The target is 5-formyltetrahydrofolate cyclo-ligase, an enzyme of folate metabolism, from Erysipelothrix sp. The sequence shown may be one domain of the protein.

Target sequence: MDKLAIRKLMYERRENLKNRDVLDAVILEKAKNISAAHQTIALFYAFNHEVNTVPLISYLLEQGKTVACPVIKAGVMRFMKVESIQDFEMGHFNIMEPVSKIEIDPALFDLIWVPLLAFNNQCYRVGYGKGYYDRFLIQTKGLKVGLAYEVQFIDIAFEDEKDVACDFVVTEVRG

Its site combines helical, strand and loop surfaces, which a 77-residue minibinder engages through two helices.

Starting binder sequence: MTAAELDVEIVHLKSNMRSIERLLGQARARLAAGIEPRKARARIRLLQRQYRNLAAELVKVQAAFPRAQRRERRARQ

A model of the two together, with the target as the first chain:
């Protein structure tokens, strides 16, 4: 099964997932506990079928963490500092992007929450096909943690030489 | 993009659009019930904008698909 087939399968699995609010609550509690030991955190703003990170963004800001969320500028993913959950606007492909112009240097992140469509036992990911996170993750030494639902697990070696593994993956079952 | 990549993108766009339709139904029901009407109206506006953006992208991807198929068939000849 190649990455395209895996993406198609995972769009279906995520769409058909039941009780997402309950699963999100479990996953986000784990994410809060992991984040407690870190100060400068890269975190995505969830879209649609992703684990709902919006309450996590608010929580981490309330805890005094430095939080940055991605924007895509000229084909490059950059992480911009967030001061409030209200400081986002709709950007590329319905992704909510921070309005801030303050970019956080990738080397400063000590924790990166990584979105994914699929992950395997070696914690490699299938993403949305643009390679943004693979290119970003080589620039940072921070802990790389996938954030997903357990149904996104697939026991297949799909990775190639350019792929970057997460250190581990958090779901409602693991992490 | 290859025809296979465009096909998977069509699946993705349609899946997102179905989810937004369900969320719109929920937000409209809250507005009709008078539950947090300012928040419900703001949510409806956001969801409608998201839907329009996805629909426009779907039109572009659907148009690109047959062109990719023709290029790929010619490359095999």
């Amino acid at each position: 099964m190649d990455k395209l087939a895996i993406r198609k399968l995972m769009y279906e699995r995520r769409e058909n997932l039941k009780n997402r609010d309950v699963l999100d609550a479990v996953i986000l509690e784990k994410a809060k506990n992991i984040s407690a030991a870190h100060q400068t955190i890269a975190l995505f703003y969830a879209f649609n079928h992703e684990v709902n990170t919006v309450p996590l963004i608010s929580y981490l800001l309330e805890q005094g963490k430095t939080v940055a969320c991605p924007v895509i500028k000229a084909g490059v993913m950059r992480f911009m500092k967030v001061e409030s959950i209200q400081d986002f606007e709709m950007g590329h492909f319905n992704i909510m992007e921070p309005v801030s112009k303050i970019e956080i240097d990738p080397a400063l992140f000590d924790l990166i929450w990584v979105p994914l469509l699929a992950f395997n036992n070696q914690c490699y990911r299938v993403g949305y096909g643009k390679g943004y996170y693979d290119r970003f993750l080589i620039q940072t030494k921070g802990l790389k943690v996938g954030l997903a639902y357990e149904v996104q697990f697939i026991d297949i070696a799909f990775e190639d030489e350019k792929d970057v593994a997460c250190d581990f993956v958090v779901t409602e079952v693991r992490g | 993009m290859t025809a296979a990549e465009l096909d998977v993108e069509i699946v993705h766009l349609k899946s997102n659009m179905r989810s937004i339709e369900r969320l719109l139904g929920q937000a409209r029901a809250r507005l009709a019930a008078g539950i947090e009407p300012r928040k419900a109206r703001a949510r409806i506006r956001l969801l409608q904008r998201q839907y329009r953006n996805l629909a426009a992208e779907l039109v572009k991807v659907q148009a690109a698909f047959p062109r990719a198929q023709r290029r790929e068939r010619r490359a095999r000849q």

The binder's first helix runs past target Leu4, Lys8, Tyr11 and Glu15 to the loop bearing Phe47, Asn48 and His49. Its second helix meets target Met90 and Asn94. All structures and binding effects described here are computed, and none is measured. Each design carries one replacement in the binder and is compared with the parent, the best design up to that point.

## Design 1: position 19

Aspartate in place of Ser19 is predicted to be beneficial. The serine, in the first helix, hydrogen-bonds to target Asn48 and rests against His49. Aspartate packs against both and hydrogen-bonds to their backbone, suggesting that a carboxylate suits this loop's amide NH groups. Binder His12 also gains a bond to Asn48, amid other small shifts. This design becomes the parent.

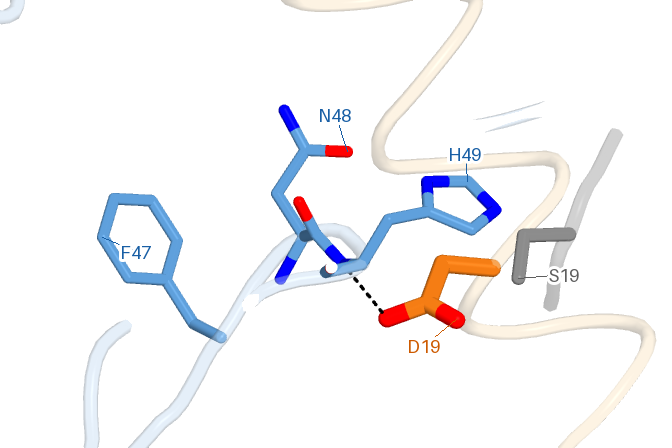
Aspartate in place of Ser19 beside target Phe47, Asn48 and His49, with the old side chain gray, the new one orange and target residues blue. In every panel, a dashed line is a polar contact in that particular model; the text follows the consensus of the predictions, so the two can differ.

## Design 2: position 63

With arginine in place of Ala63, the predicted effect is deleterious. Neither side chain makes a lasting contact with the target from this part of the second helix. Binder Val8 loses its packing against target Arg7 and Lys8, but the contacts offer no clear link to so distant a replacement. Ala63 is retained.

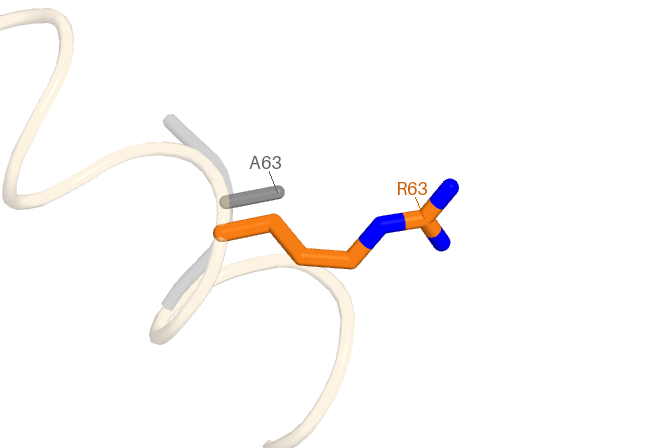
Arginine in place of Ala63, with no target residue close enough to be drawn.

## Design 3: position 50

Glutamate in place of Gln50, in the second helix, is predicted to be strongly deleterious. Glutamine packs against target Met90 and Asn94 and hydrogen-bonds with Asn94, including its backbone. Glutamate keeps Met90 and bonds to the backbone of Phe93, but loses Asn94. The side chains are similar in shape, so the missing amide donor or the added charge is probably responsible. Gln50 stays.

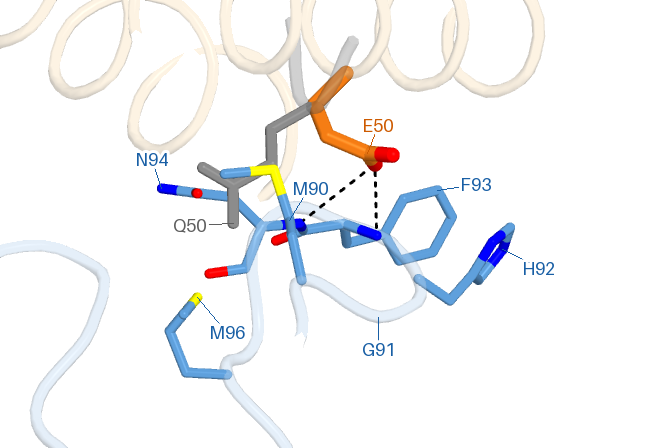
Glutamate in place of Gln50, with target Met90, Phe93, Asn94 and neighboring residues.

## Design 4: position 49

The prediction for phenylalanine in place of Arg49 is deleterious. Both side chains lie against target Met90 from the second helix, so the ring finds no new partner, and binder Asp19 loses its bond to the Asn48 backbone. Although aromatic rings often pair well with methionine, arginine's flexible chain or charge may suit this spot better. The parent is unchanged.

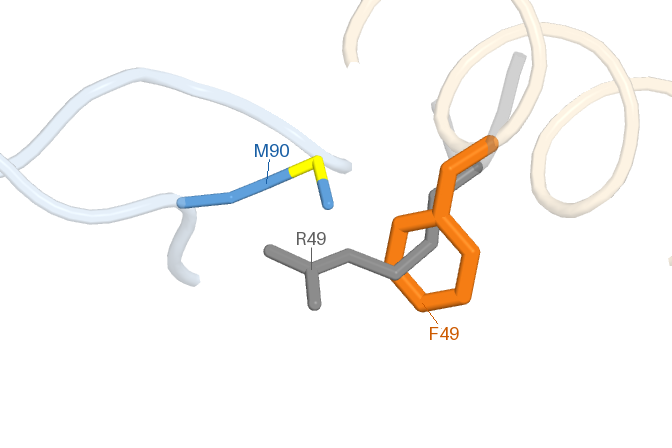
Phenylalanine in place of Arg49, next to target Met90.

## Design 5: position 49

Tyrosine in place of Arg49 is also predicted to be deleterious. It preserves the packing against target Met90, but its hydroxyl forms no new bond, and neighboring binder Leu46 loses contact with that methionine. Touching Met90 is apparently not enough to substitute for arginine, which is kept.

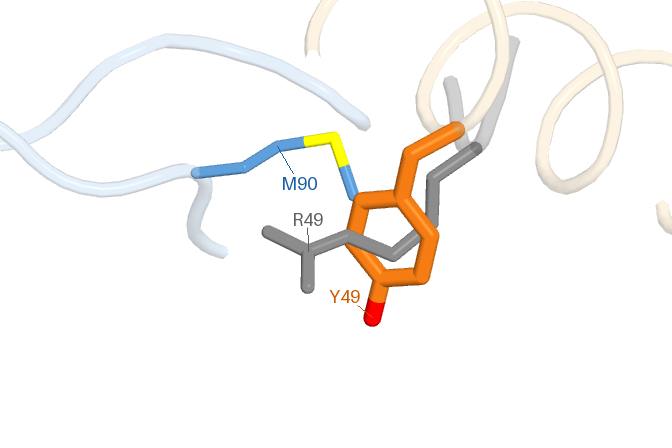
Tyrosine in place of Arg49, next to target Met90.

## Design 6: position 5

A strongly deleterious effect is predicted for tryptophan in place of Glu5. Near the start of the first helix, glutamate packs against target Leu4, while tryptophan reaches Lys130 as well. However, binder Val8 loses Arg7 and Lys8, and Asp19 loses its Asn48 backbone bond. The bulky ring may displace the helix, or an acid may better suit this basic region. Glu5 remains.

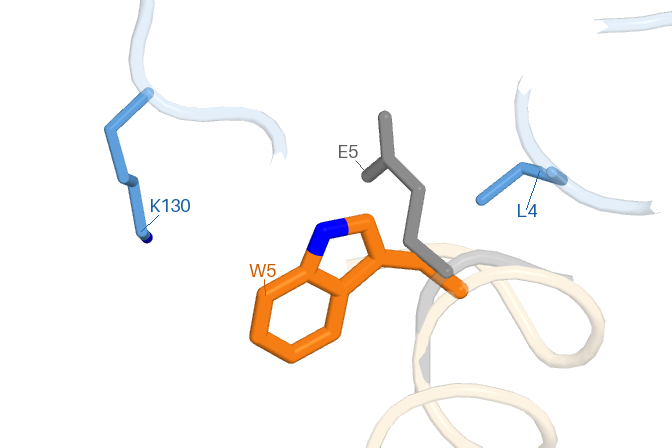
Tryptophan in place of Glu5, with target Leu4 and Lys130.

## Design 7: position 18

Methionine in place of Arg18 is predicted to be strongly deleterious. Arginine extends from the first helix to pack against target Glu15 and form a salt bridge with it, whereas methionine only grazes that residue. Adjacent binder Asp19 also loses its Asn48 backbone bond. The likely cost is leaving the target's carboxylate without a polar partner here. The replacement is discarded.

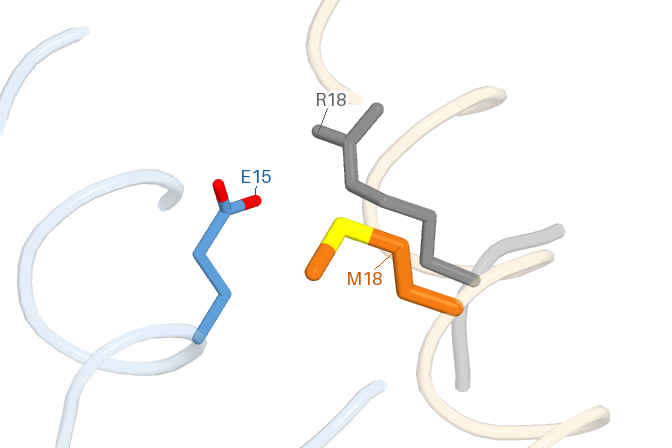
Methionine in place of Arg18, near target Glu15.

## Design 8: position 49

For serine in place of Arg49, the predicted effect is strongly deleterious. The short side chain scarcely reaches target Met90, and binder Val8 and Asp19 lose contacts with Arg7 and Asn48, respectively. Serine fares worse than either aromatic residue, suggesting that covering Met90 matters even though it does not fully explain the preference for arginine. Arg49 stays.

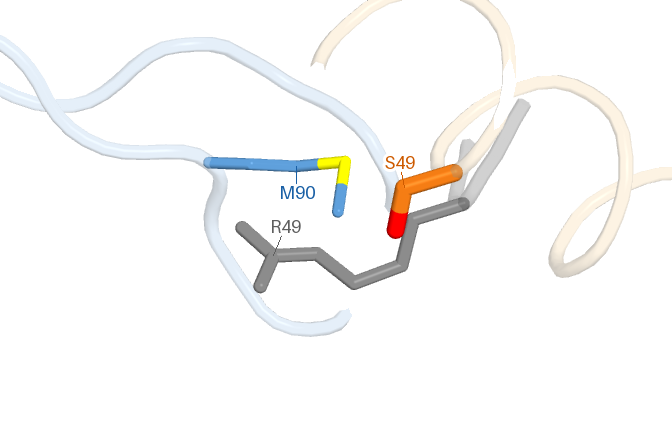
Serine in place of Arg49, near target Met90.

## Design 9: position 50

Asparagine in place of Gln50 is predicted to be strongly deleterious. The shorter amide still packs against target Met90 and Asn94, but the hydrogen bonds with Asn94 disappear. New packing arises elsewhere, while binder Asp19 loses its bonds to the backbone of Asn48 and His49. Together with the glutamate result, this suggests a need for both glutamine's amide and its reach. The parent stands.

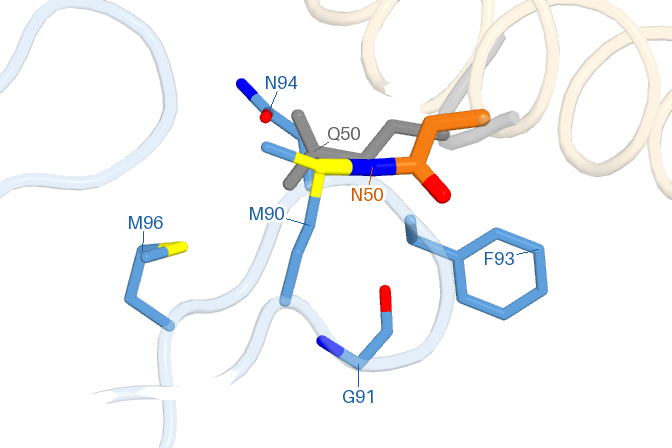
Asparagine in place of Gln50, with target Met90, Phe93, Asn94 and neighboring residues.

## Design 10: position 16

With tryptophan in place of Asn16, the predicted effect is beneficial. In the parent, this first-helix residue contacts only target Asn48. Tryptophan keeps that packing and the hydrogen bond from its own backbone, and adds Phe47, Asn94 and Ile95. The indole plausibly fills a partly hydrophobic space between the two target loops, outweighing some contact lost between binder Gln50 and Asn94. This design, carrying Trp16 and Asp19, becomes the parent.

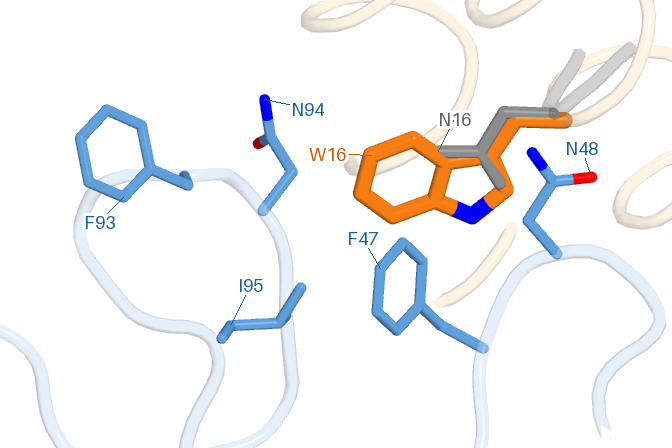
Tryptophan in place of Asn16, among target Phe47, Asn48, Phe93, Asn94 and Ile95.

## Design 11: position 15

Tryptophan in place of Ser15 is predicted to be strongly deleterious. From the first helix, serine hydrogen-bonds to target Glu15, Asn48 and His49. The tryptophan design yields no reliable bound arrangement, so its contacts cannot be described. A large ring probably cannot fit the polar niche occupied by the hydroxyl. Ser15 is retained.

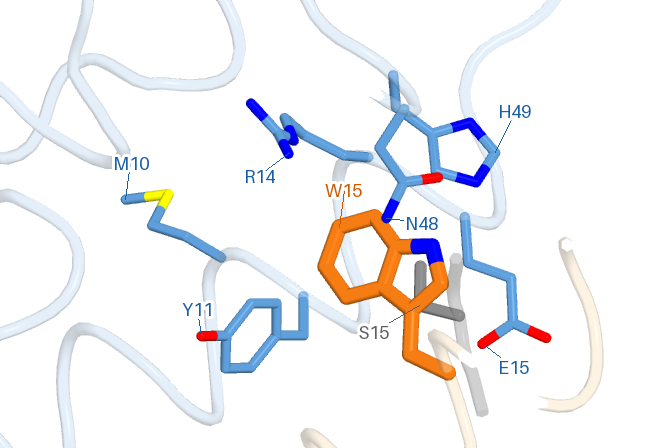
Tryptophan in place of Ser15, with target Tyr11, Glu15, Asn48, His49 and neighboring residues.

## Design 12: position 16

The prediction for tyrosine in place of Trp16 is neutral. Tyrosine keeps the contacts with target Phe47, Asn48 and Asn94, gives up Ile95, and adds a hydrogen bond to the Asn94 backbone. Binder His12 also regains packing against Phe47. Either aromatic side chain seems able to span the loops, and the parent keeps tryptophan.

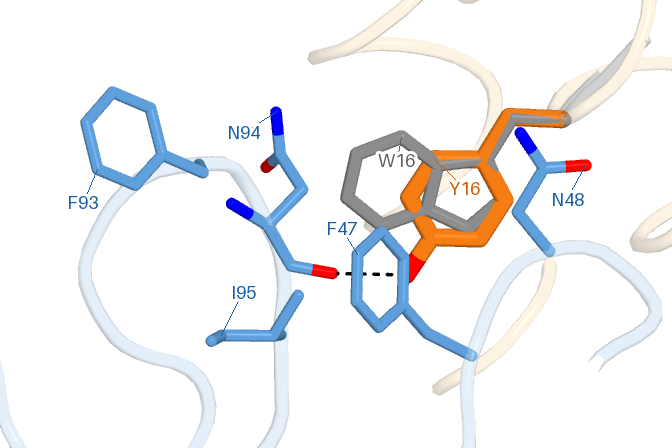
Tyrosine in place of Trp16, among target Phe47, Asn48, Phe93, Asn94 and Ile95.

## Design 13: position 19

Valine in place of Asp19 is predicted to be strongly deleterious. It packs against target His49 but cannot reproduce aspartate's hydrogen bonds to the backbone of Asn48 and His49. Binder Ser15 loses its bond to Asn48 too. This supports the inference that the loop favors a hydrogen-bond acceptor over a nonpolar surface. Asp19 stays.

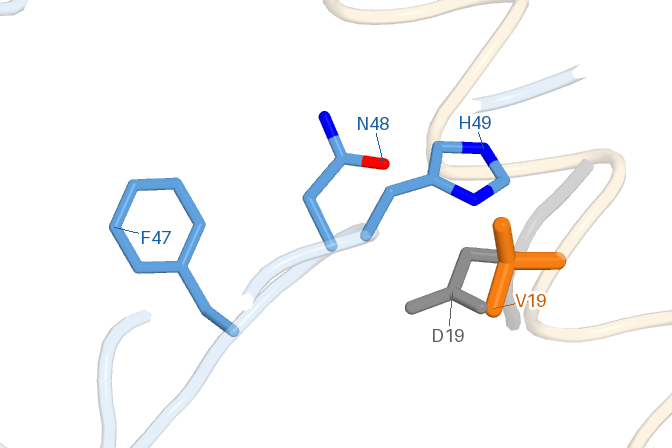
Valine in place of Asp19, beside target Phe47, Asn48 and His49.

## Design 14: position 46

A neutral effect is predicted for isoleucine in place of Leu46. Both side chains pack against target Met96 from the second helix, consistent with tolerance for aliphatic residues of this size. Binder Val8 loses contact with Arg7 and Lys8 at no evident cost. The parent keeps leucine.

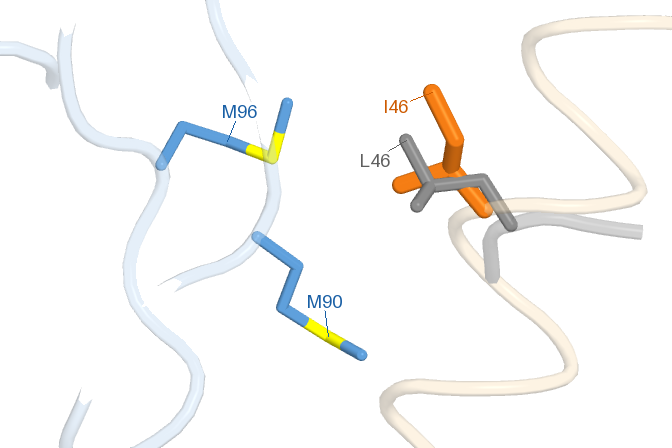
Isoleucine in place of Leu46, with target Met90 and Met96.

## Design 15: position 7

Glutamate in place of Asp7 is predicted to be neutral. Either acid forms a salt bridge from the first helix to target Lys8, whose flexible side chain can presumably accommodate the extra length. Binder Val8 again loses its Arg7 and Lys8 packing, so those contacts appear dispensable. Asp7 remains.

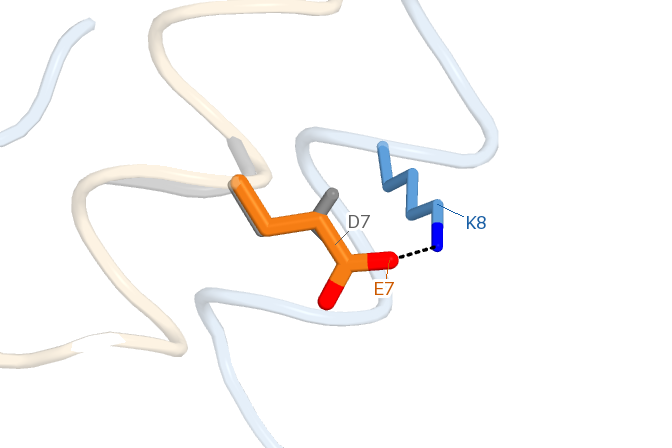
Glutamate in place of Asp7, next to target Lys8.

## Design 16: position 46

With phenylalanine in place of Leu46, the predicted effect is deleterious. Leucine packs against target Met96, and the ring adds Met90, but binder Asp19 loses its Asn48 backbone bond. Since isoleucine is tolerated, the greater bulk may shift the binder enough to disturb that distant contact. The replacement is not carried forward.

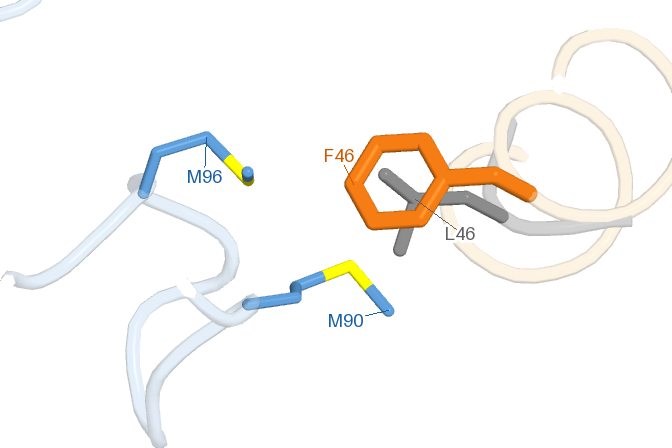
Phenylalanine in place of Leu46, with target Met90 and Met96.

## Design 17: position 18

Asparagine in place of Arg18 is predicted to be neutral. The salt bridge to target Glu15 gives way to hydrogen bonds with Glu15 and His49, and packing against Glu15 persists. Nearby, binder Ser15 loses side-chain bonds to those residues, while its backbone and Asp19 gain bonds to His49. Set against methionine, this suggests that polar contact matters more here than positive charge. Arg18 is kept.

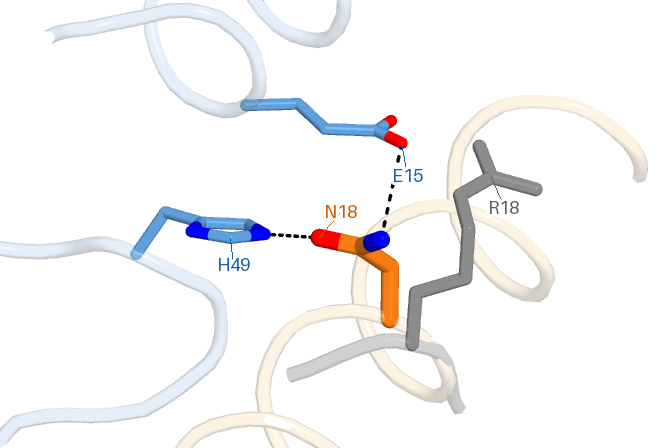
Asparagine in place of Arg18, with target Glu15 and His49.

## Design 18: position 54

For asparagine in place of Leu54, the prediction is neutral. This second-helix position exchanges packing against target Asn94 for a hydrogen bond to it, and the backbone of binder Gln50 regains a bond to Asn94. The polar gains appear to balance the lost packing. The parent is unchanged.

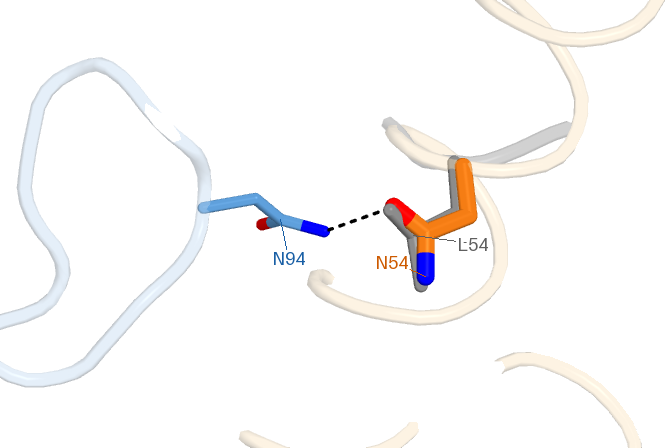
Asparagine in place of Leu54, next to target Asn94.

## Best design and target preferences

The best design is design 10, with aspartate in place of Ser19 and tryptophan in place of Asn16. Together these are predicted to be strongly beneficial relative to the starting binder, and the interface is modelled with confidence.

Final binder sequence: MTAAELDVEIVHLKSWMRDIERLLGQARARLAAGIEPRKARARIRLLQRQYRNLAAELVKVQAAFPRAQRRERRARQ

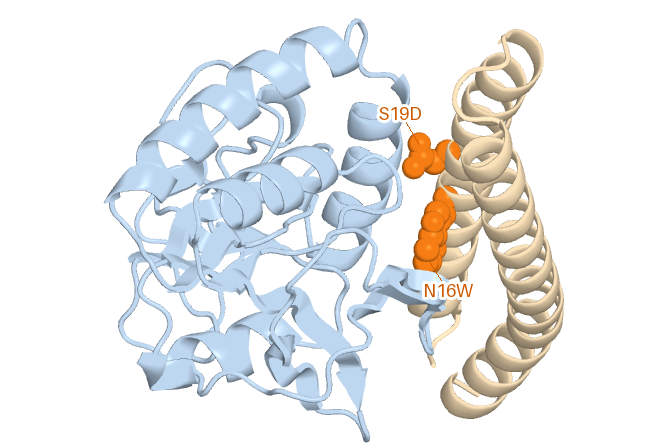
The whole final complex, with the target pale blue, the binder pale orange and the side chains that differ from the start shown as orange spheres.

The predictions favor a binder anchored on the target's Phe47 to His49 loop. On the first helix, they call for a small hydrogen-bonding residue such as serine at position 15, tryptophan or tyrosine at 16 to reach across to target Asn94, and aspartate at 19 to engage the loop backbone. Position 18 suits a polar partner for target Glu15, either arginine or asparagine. Either acid serves at position 7 opposite target Lys8, and glutamate is preferred to tryptophan at 5.

On the second helix, the predictions favor glutamine at 50 for the backbone of target Asn94, arginine at 49 against Met90, and leucine or isoleucine at 46 against Met96. Position 54 accepts leucine or asparagine. They disfavor large rings at 5, 15, 46 and 49, nonpolar residues at 18 and 19, shorter side chains at 49 and 50, an acid at 50, and arginine at the distant position 63. Of the positions tested, only 16 is predicted to reward aromatic bulk, and elsewhere added packing does not appear to make up for lost hydrogen bonds.